# A nanobody against a FeoC-like regulator

A methionine near the end of the target's chain sits amid the aromatic framework side chains of the starting nanobody. That target is the FeoC-like transcriptional regulator from Kushneria. All structures and binding effects here are model predictions, and experiments might show something different.

Target sequence: MQSLDSLELAILTRLLNTGRHQRVYVKAIEFGVPDVEFTRAIRYLYKRGLIDAIWQEKATCRPLCRLFRRPCFDCCCGRITEHGLNVVMAG

Starting nanobody: QWQLVESGGGLVQAGGSLRLSCTASGFTFSDYNVGWYRQTAGNEREWVAFITSDDYTYYADSVEGRFTISRDNAKNTVYLQMNSLKPEDTAVYYCAALYVPPRYHETYRYWGQGTPVTVSS

Numbering is sequential along each chain, with no antibody scheme. At the start, the binder's framework covers target Leu85 and Met89, its CDR1 and CDR2 loops meet target Leu16, and CDR3 reaches target Leu9 and Ala10. Each design is built on the running best and compared with it.

## The loops around target Leu16 and Asn17

What happens with N33F in CDR1 and P102L in CDR3?

Computed binding goes up, and this design becomes the running best. Binder Asn33 touches only target Leu16, whereas the phenyl ring spans Thr13, Leu16 and Asn17. Binder Leu102 rests against target Phe31, which proline only grazes, and binder Thr52 and Ser53 gain hydrogen bonds to target Asn17. Either substitution could help by burying more nonpolar surface.

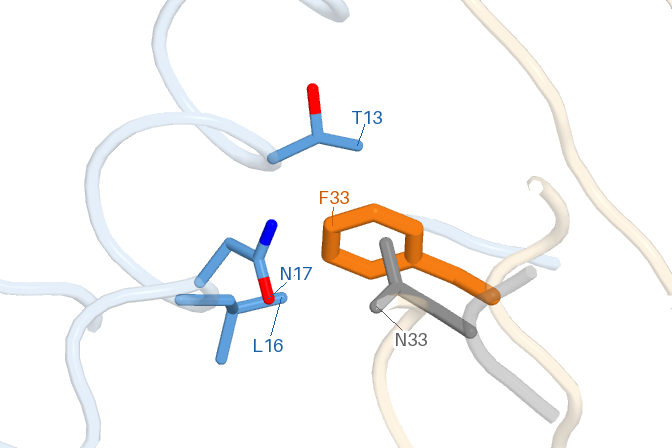
N33F, with the old side chain gray, the new one orange, and target Thr13, Leu16 and Asn17 blue. Throughout, dashed lines are the polar contacts of just the one model drawn; some don't hold up in repeat predictions, and the text doesn't count them.

How does the design fare with Y58R in CDR2, plus R103S and R109L in CDR3?

It scores far below the running best. No reliable pose emerges, so only the old contacts offer clues: binder Tyr58, Arg103 and Arg109 hydrogen-bond to the target backbone at Leu16, Ile29 and Met89, respectively. Replacing them together may loosen several parts of the interface at once.

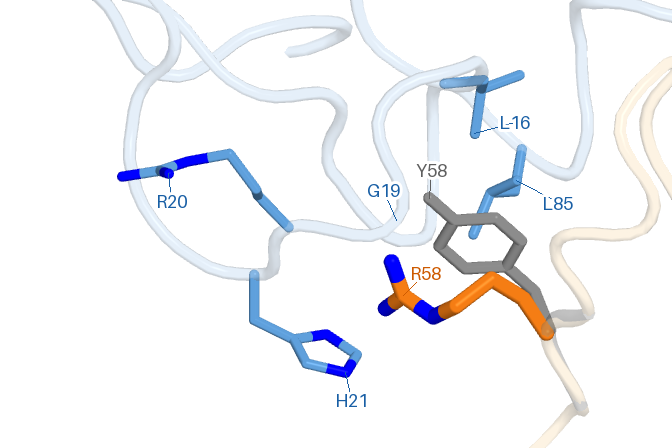
Y58R laid onto the earlier design's pose, near target Leu16, Arg20 and Leu85.

What if CDR2 takes F50M, Y56A and Y58F?

Predicted affinity is lower. Binder Met50 keeps phenylalanine's contacts and adds target Leu85, but Ala56 gives up tyrosine's hold on target Asn17, Thr18 and Gly19. Binder Phe58 still packs but has no hydroxyl to bond with the target's Leu16 backbone. Binder Thr52 and Asp54 also lose bonds to target Asn17, so several losses may contribute.

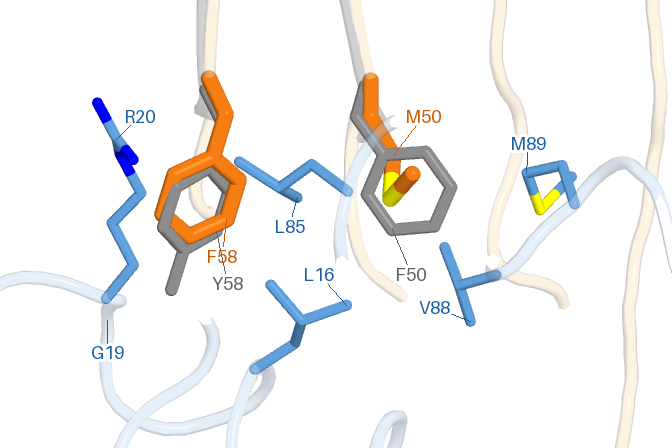
Y58F and F50M beside target Leu16, Arg20, Leu85 and Met89.

What do F33S in CDR1 and L102M in CDR3 do?

The pair is predicted to be very harmful, and the binder's placement becomes uncertain. Serine is probably too small to cover target Thr13, Leu16 and Asn17 as the ring does, although replacing the leucine against target Phe31 may also matter.

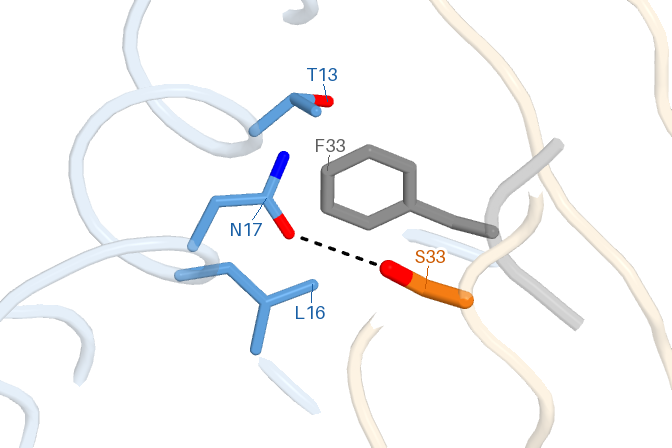
F33S with target Thr13, Leu16 and Asn17.

What follows from D54S in CDR2, with P101D and Y108K in CDR3?

Computed binding goes up sharply, and all three substitutions are carried forward. Binder Ser54 keeps the hydrogen bonds that aspartate makes to target Asn17, without the charge. Binder Pro101 only brushes target Ala10, and neither Asp101 nor either residue at binder position 108 has a steady partner. Elsewhere, binder Trp47 bonds to target Asn86 through its side chain instead of its backbone and gains contact with Met89. These modest changes do not explain so large a gain.

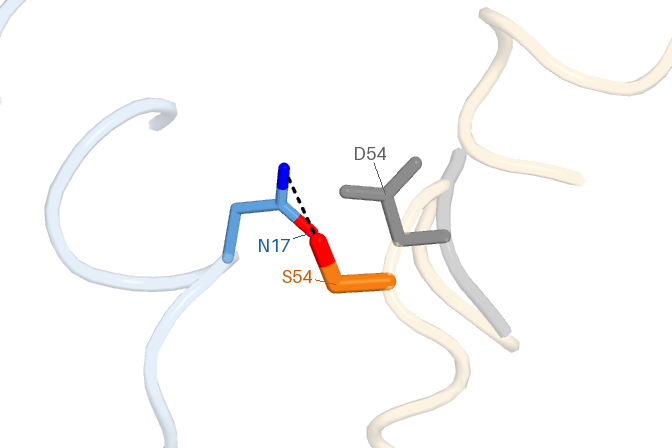
D54S next to target Asn17.

## CDR3 at the target's first helix, CDR2 at the helix's end

How do S54G in CDR2 and L102P and H105G in CDR3 affect the complex?

They are predicted to destabilize it greatly. Binder Gly54 keeps only the backbone bond to target Asn17. Binder Leu102 lies against target Ala10, Arg14 and Phe31, while His105 covers target Ser6 and Leu7 and bonds to the Phe31 backbone. Proline and glycine hardly reach this surface, which probably weakens CDR3's grip.

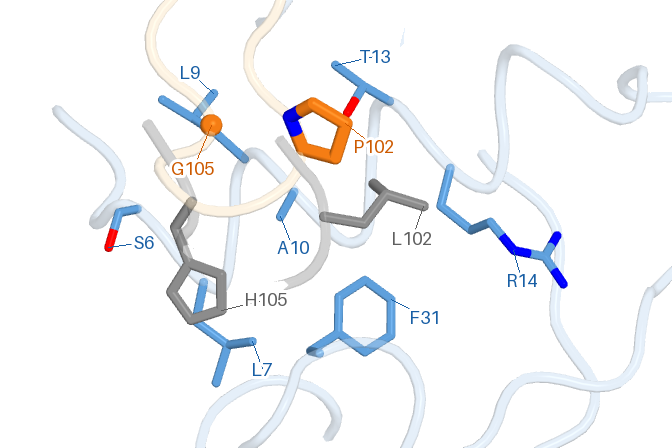
L102P and H105G near target Ser6, Leu7, Ala10, Arg14 and Phe31.

What about T52S and S53Y in CDR2, with L102Y in CDR3?

This design scores below the running best. Binder Ser52 preserves threonine's contacts with target Asn17, while Tyr53 now bonds to that residue through its backbone. Binder Tyr102 keeps leucine's partners and adds bonds to the target backbone at Thr13 and Arg14. The contacts look richer and leave the decline unexplained.

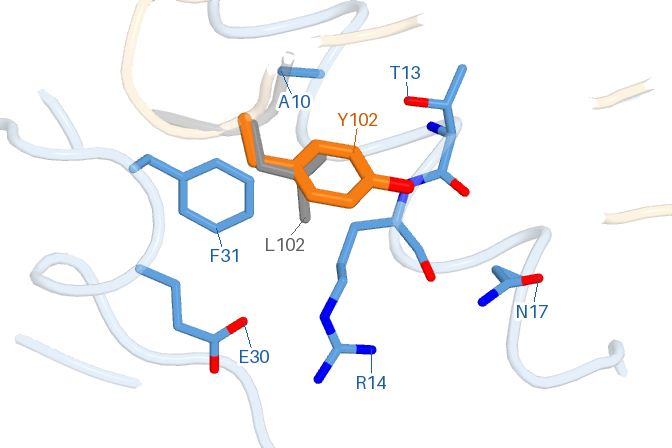
L102Y among target Ala10, Thr13, Arg14 and Phe31.

Where do Y56W in CDR2 and V100N and H105Q in CDR3 lead?

Computed binding goes down. Binder Trp56 covers the same target residues as tyrosine. Binder Asn100 gains hydrogen bonds to target Ser6 but loses valine's packing against Ala10 and Thr13, and binder Gln105 retains only a faint touch on target Ser6. The new polar bonds may not repay the lost packing.

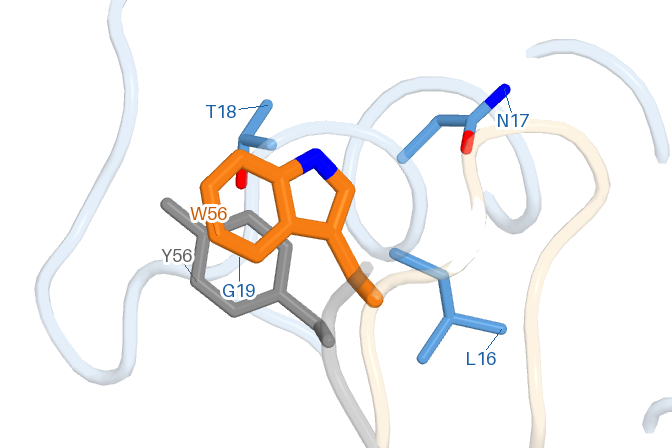
Y56W alongside target Asn17, Thr18 and Gly19.

What is the effect of Y58V in CDR2 with H105F in CDR3?

Predicted affinity is much lower. Binder Val58 reaches only target Leu85, losing tyrosine's contacts with Leu16 and Arg20. Binder Phe105 settles against target Leu7 and Val33 but cannot make histidine's bond to the Phe31 backbone. Each substitution removes a hydrogen bond to the target backbone, a plausible cost.

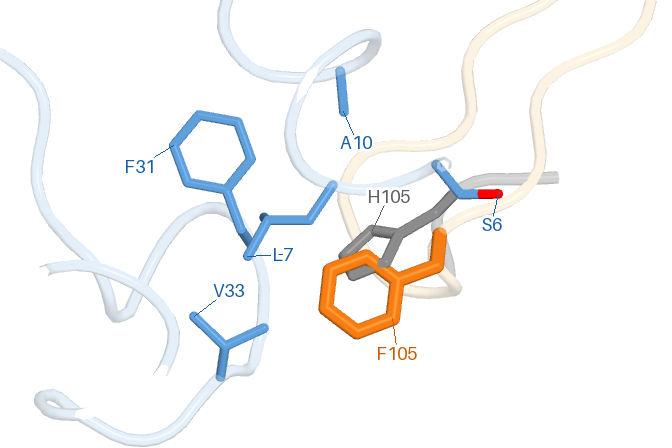
H105F with target Ser6, Leu7, Phe31 and Val33.

What comes of S54N in CDR2 and T107V in CDR3?

The pair is predicted to be harmless but brings no clear gain, so it is not kept. Binder Asn54 still bonds to target Asn17. Binder Val107 presses against target Leu9 and Thr13, where threonine only skims Leu9, but binder Val100 loses target Leu9 and Ala10. The changes may cancel.

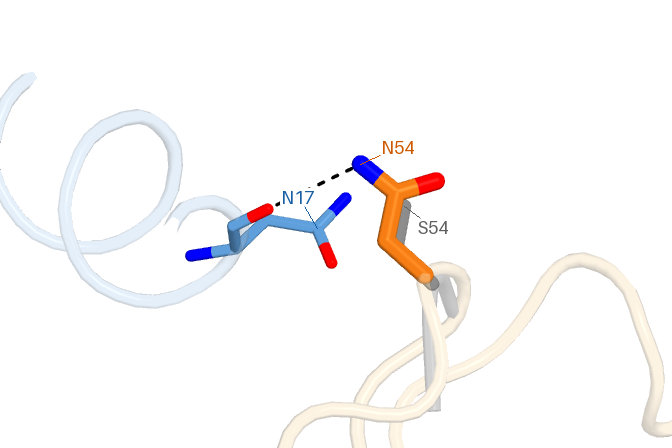
S54N beside target Asn17.

## Between target Leu16 and Met89

What if the binder gains charges through F33D in CDR1 and Y99R in CDR3?

The combination is predicted to be harmful. Binder Asp33 keeps target Leu16 and bonds to Asn17, but loses the ring's contact with Thr13. Binder position 99 has no lasting contact before or after. The pose shifts, and binder Trp47 loses its bond to target Asn86 and its contact with Met89. A charge may suit the Leu16 patch less well than a ring does.

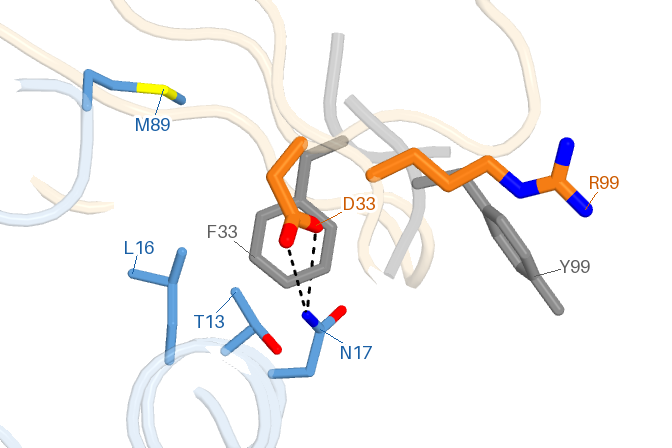
F33D and Y99R with target Thr13, Leu16, Asn17 and Met89.

How does the binder respond to F50Y and Y58F in CDR2, plus R103K in CDR3?

Computed binding goes down steeply. Binder Tyr50 adds a bond to the target's Leu85 backbone, Phe58 loses the one to target Leu16, and Lys103 gives up arginine's fleeting contacts. Binder Tyr37 and Trp47 lose their bonds to target Met89 and Asn86, suggesting that the new hydroxyl disturbs its framework neighbours.

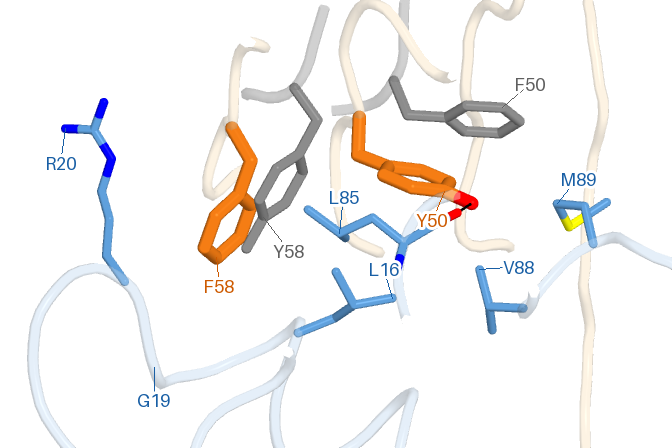
Y58F and F50Y near target Leu16, Leu85, Val88 and Met89.

And when F50Y is paired with T107V?

The design scores below the running best. Binder Tyr50 again bonds to the target's Leu85 backbone, and Val107 meets target Ser6 and Leu9. The pose shifts, and binder Trp47 again loses its bond to target Asn86 and its packing against Met89. Since T107V appears harmless alongside S54N, F50Y is the likelier cause.

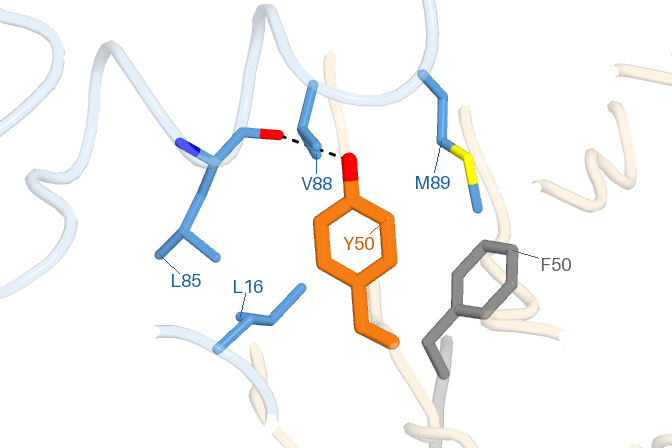
F50Y among target Leu16, Leu85, Val88 and Met89.

What results from F50H in CDR2, with V100I and R103L in CDR3?

Predicted affinity is far lower, and the model settles on no trustworthy pose. Histidine puts a more polar ring where binder Phe50 meets target Met89, and isoleucine might crowd valine's place against target Leu9, Ala10 and Thr13. Neither idea can be separated from the replacement of the loosely engaged binder Arg103.

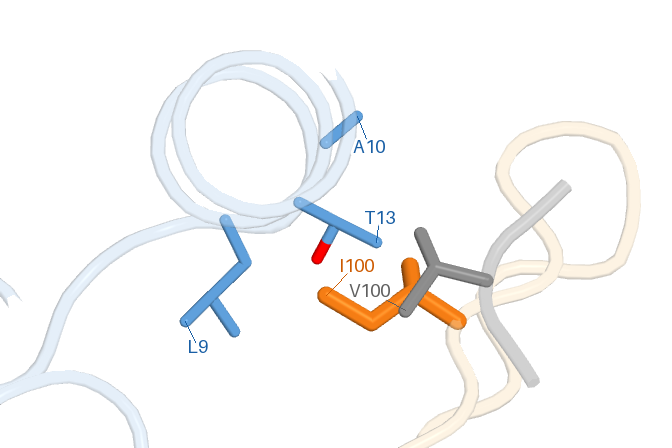
V100I with target Leu9, Ala10 and Thr13.

## The edges near target Gly32 and Arg20

What do V34M in CDR1 and R103M in CDR3 bring?

They are predicted to stabilize the complex, and both join the running best. Binder Arg103 only flickers against target Glu30, Phe31 and Gly32, whereas methionine rests on Gly32. An uncharged chain may lie more easily against glycine's exposed backbone. Binder position 34 has no steady target contact either way, so any effect there is probably indirect.

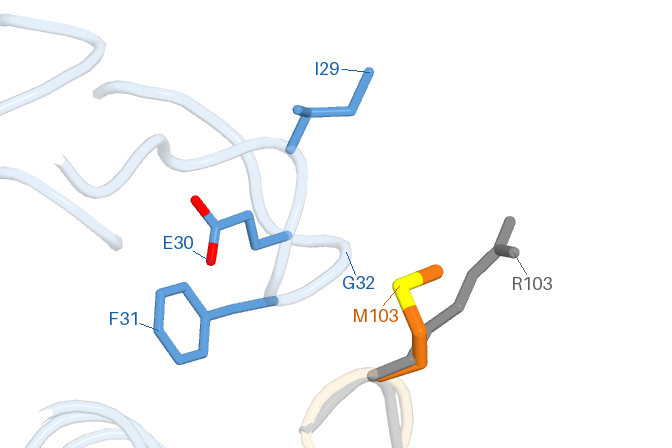
R103M beside target Ile29, Glu30, Phe31 and Gly32.

What happens when S53D in CDR2 accompanies M103R in CDR3?

Computed binding goes down. Binder Asp53 bonds to target Asn17 as serine does, but neighbouring Ser54 loses its backbone bond to that residue. Binder Arg103 trades methionine's steady contact with target Gly32 for glancing ones. This fits a preference for methionine, though the aspartate may share responsibility.

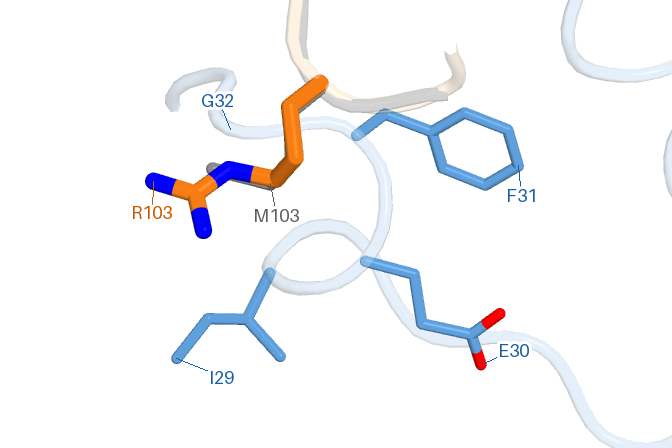
M103R near target Ile29, Glu30, Phe31 and Gly32.

How do S53N and Y58L, both in CDR2, compare with the running best?

Predicted affinity is lower. Binder Asn53 keeps the bond to target Asn17. Binder Leu58 still touches target Leu16 and Arg20, but loses Leu85 and the bond to the Leu16 backbone, suggesting that nonpolar bulk alone does not replace tyrosine.

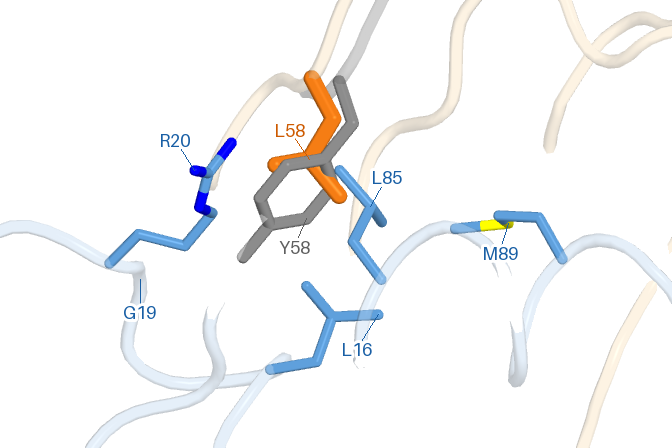
Y58L with target Leu16, Arg20 and Leu85.

## The whole interface

The best design overall carries N33F, V34M, D54S, P101D, L102's parent substitution P102L, R103M and Y108K. Its predicted binding is far above that of the start, and its interface is modelled with confidence.

Final nanobody: QWQLVESGGGLVQAGGSLRLSCTASGFTFSDYFMGWYRQTAGNEREWVAFITSSDYTYYADSVEGRFTISRDNAKNTVYLQMNSLKPEDTAVYYCAALYVDLMYHETKRYWGQGTPVTVSS

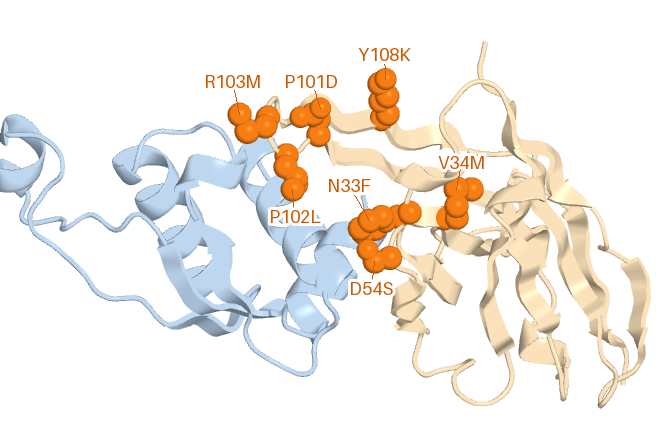
The final complex, with the target pale blue, the binder pale orange, and side chains that differ from the start as orange spheres.

What does this target want from a binder?

Every design changes several positions, so preferences at any one are inferred. Around target Leu16, the predictions favor aromatic binder residues: Phe33 across the helix, Tyr56 along the following loop, and Tyr58 with its hydroxyl on the target backbone. Every design replacing Tyr58 scores lower. At target Asn17, they favor small, neutral hydrogen-bonding side chains at binder positions 52 to 54.

Near target Met89, the favored arrangement is binder Phe50 with the framework's Tyr37 and Trp47. Across the target's first helix and its Phe31 and Gly32, it is the binder's nonpolar Val100, Leu102 and Met103, together with His105, which both packs and hydrogen-bonds.

The predictions disfavor small polar or charged residues at binder position 33, more polar rings at 50, and stripping away the side chains at 56, 102 or 105. They also give little reason to add a hydrogen bond at the expense of existing packing.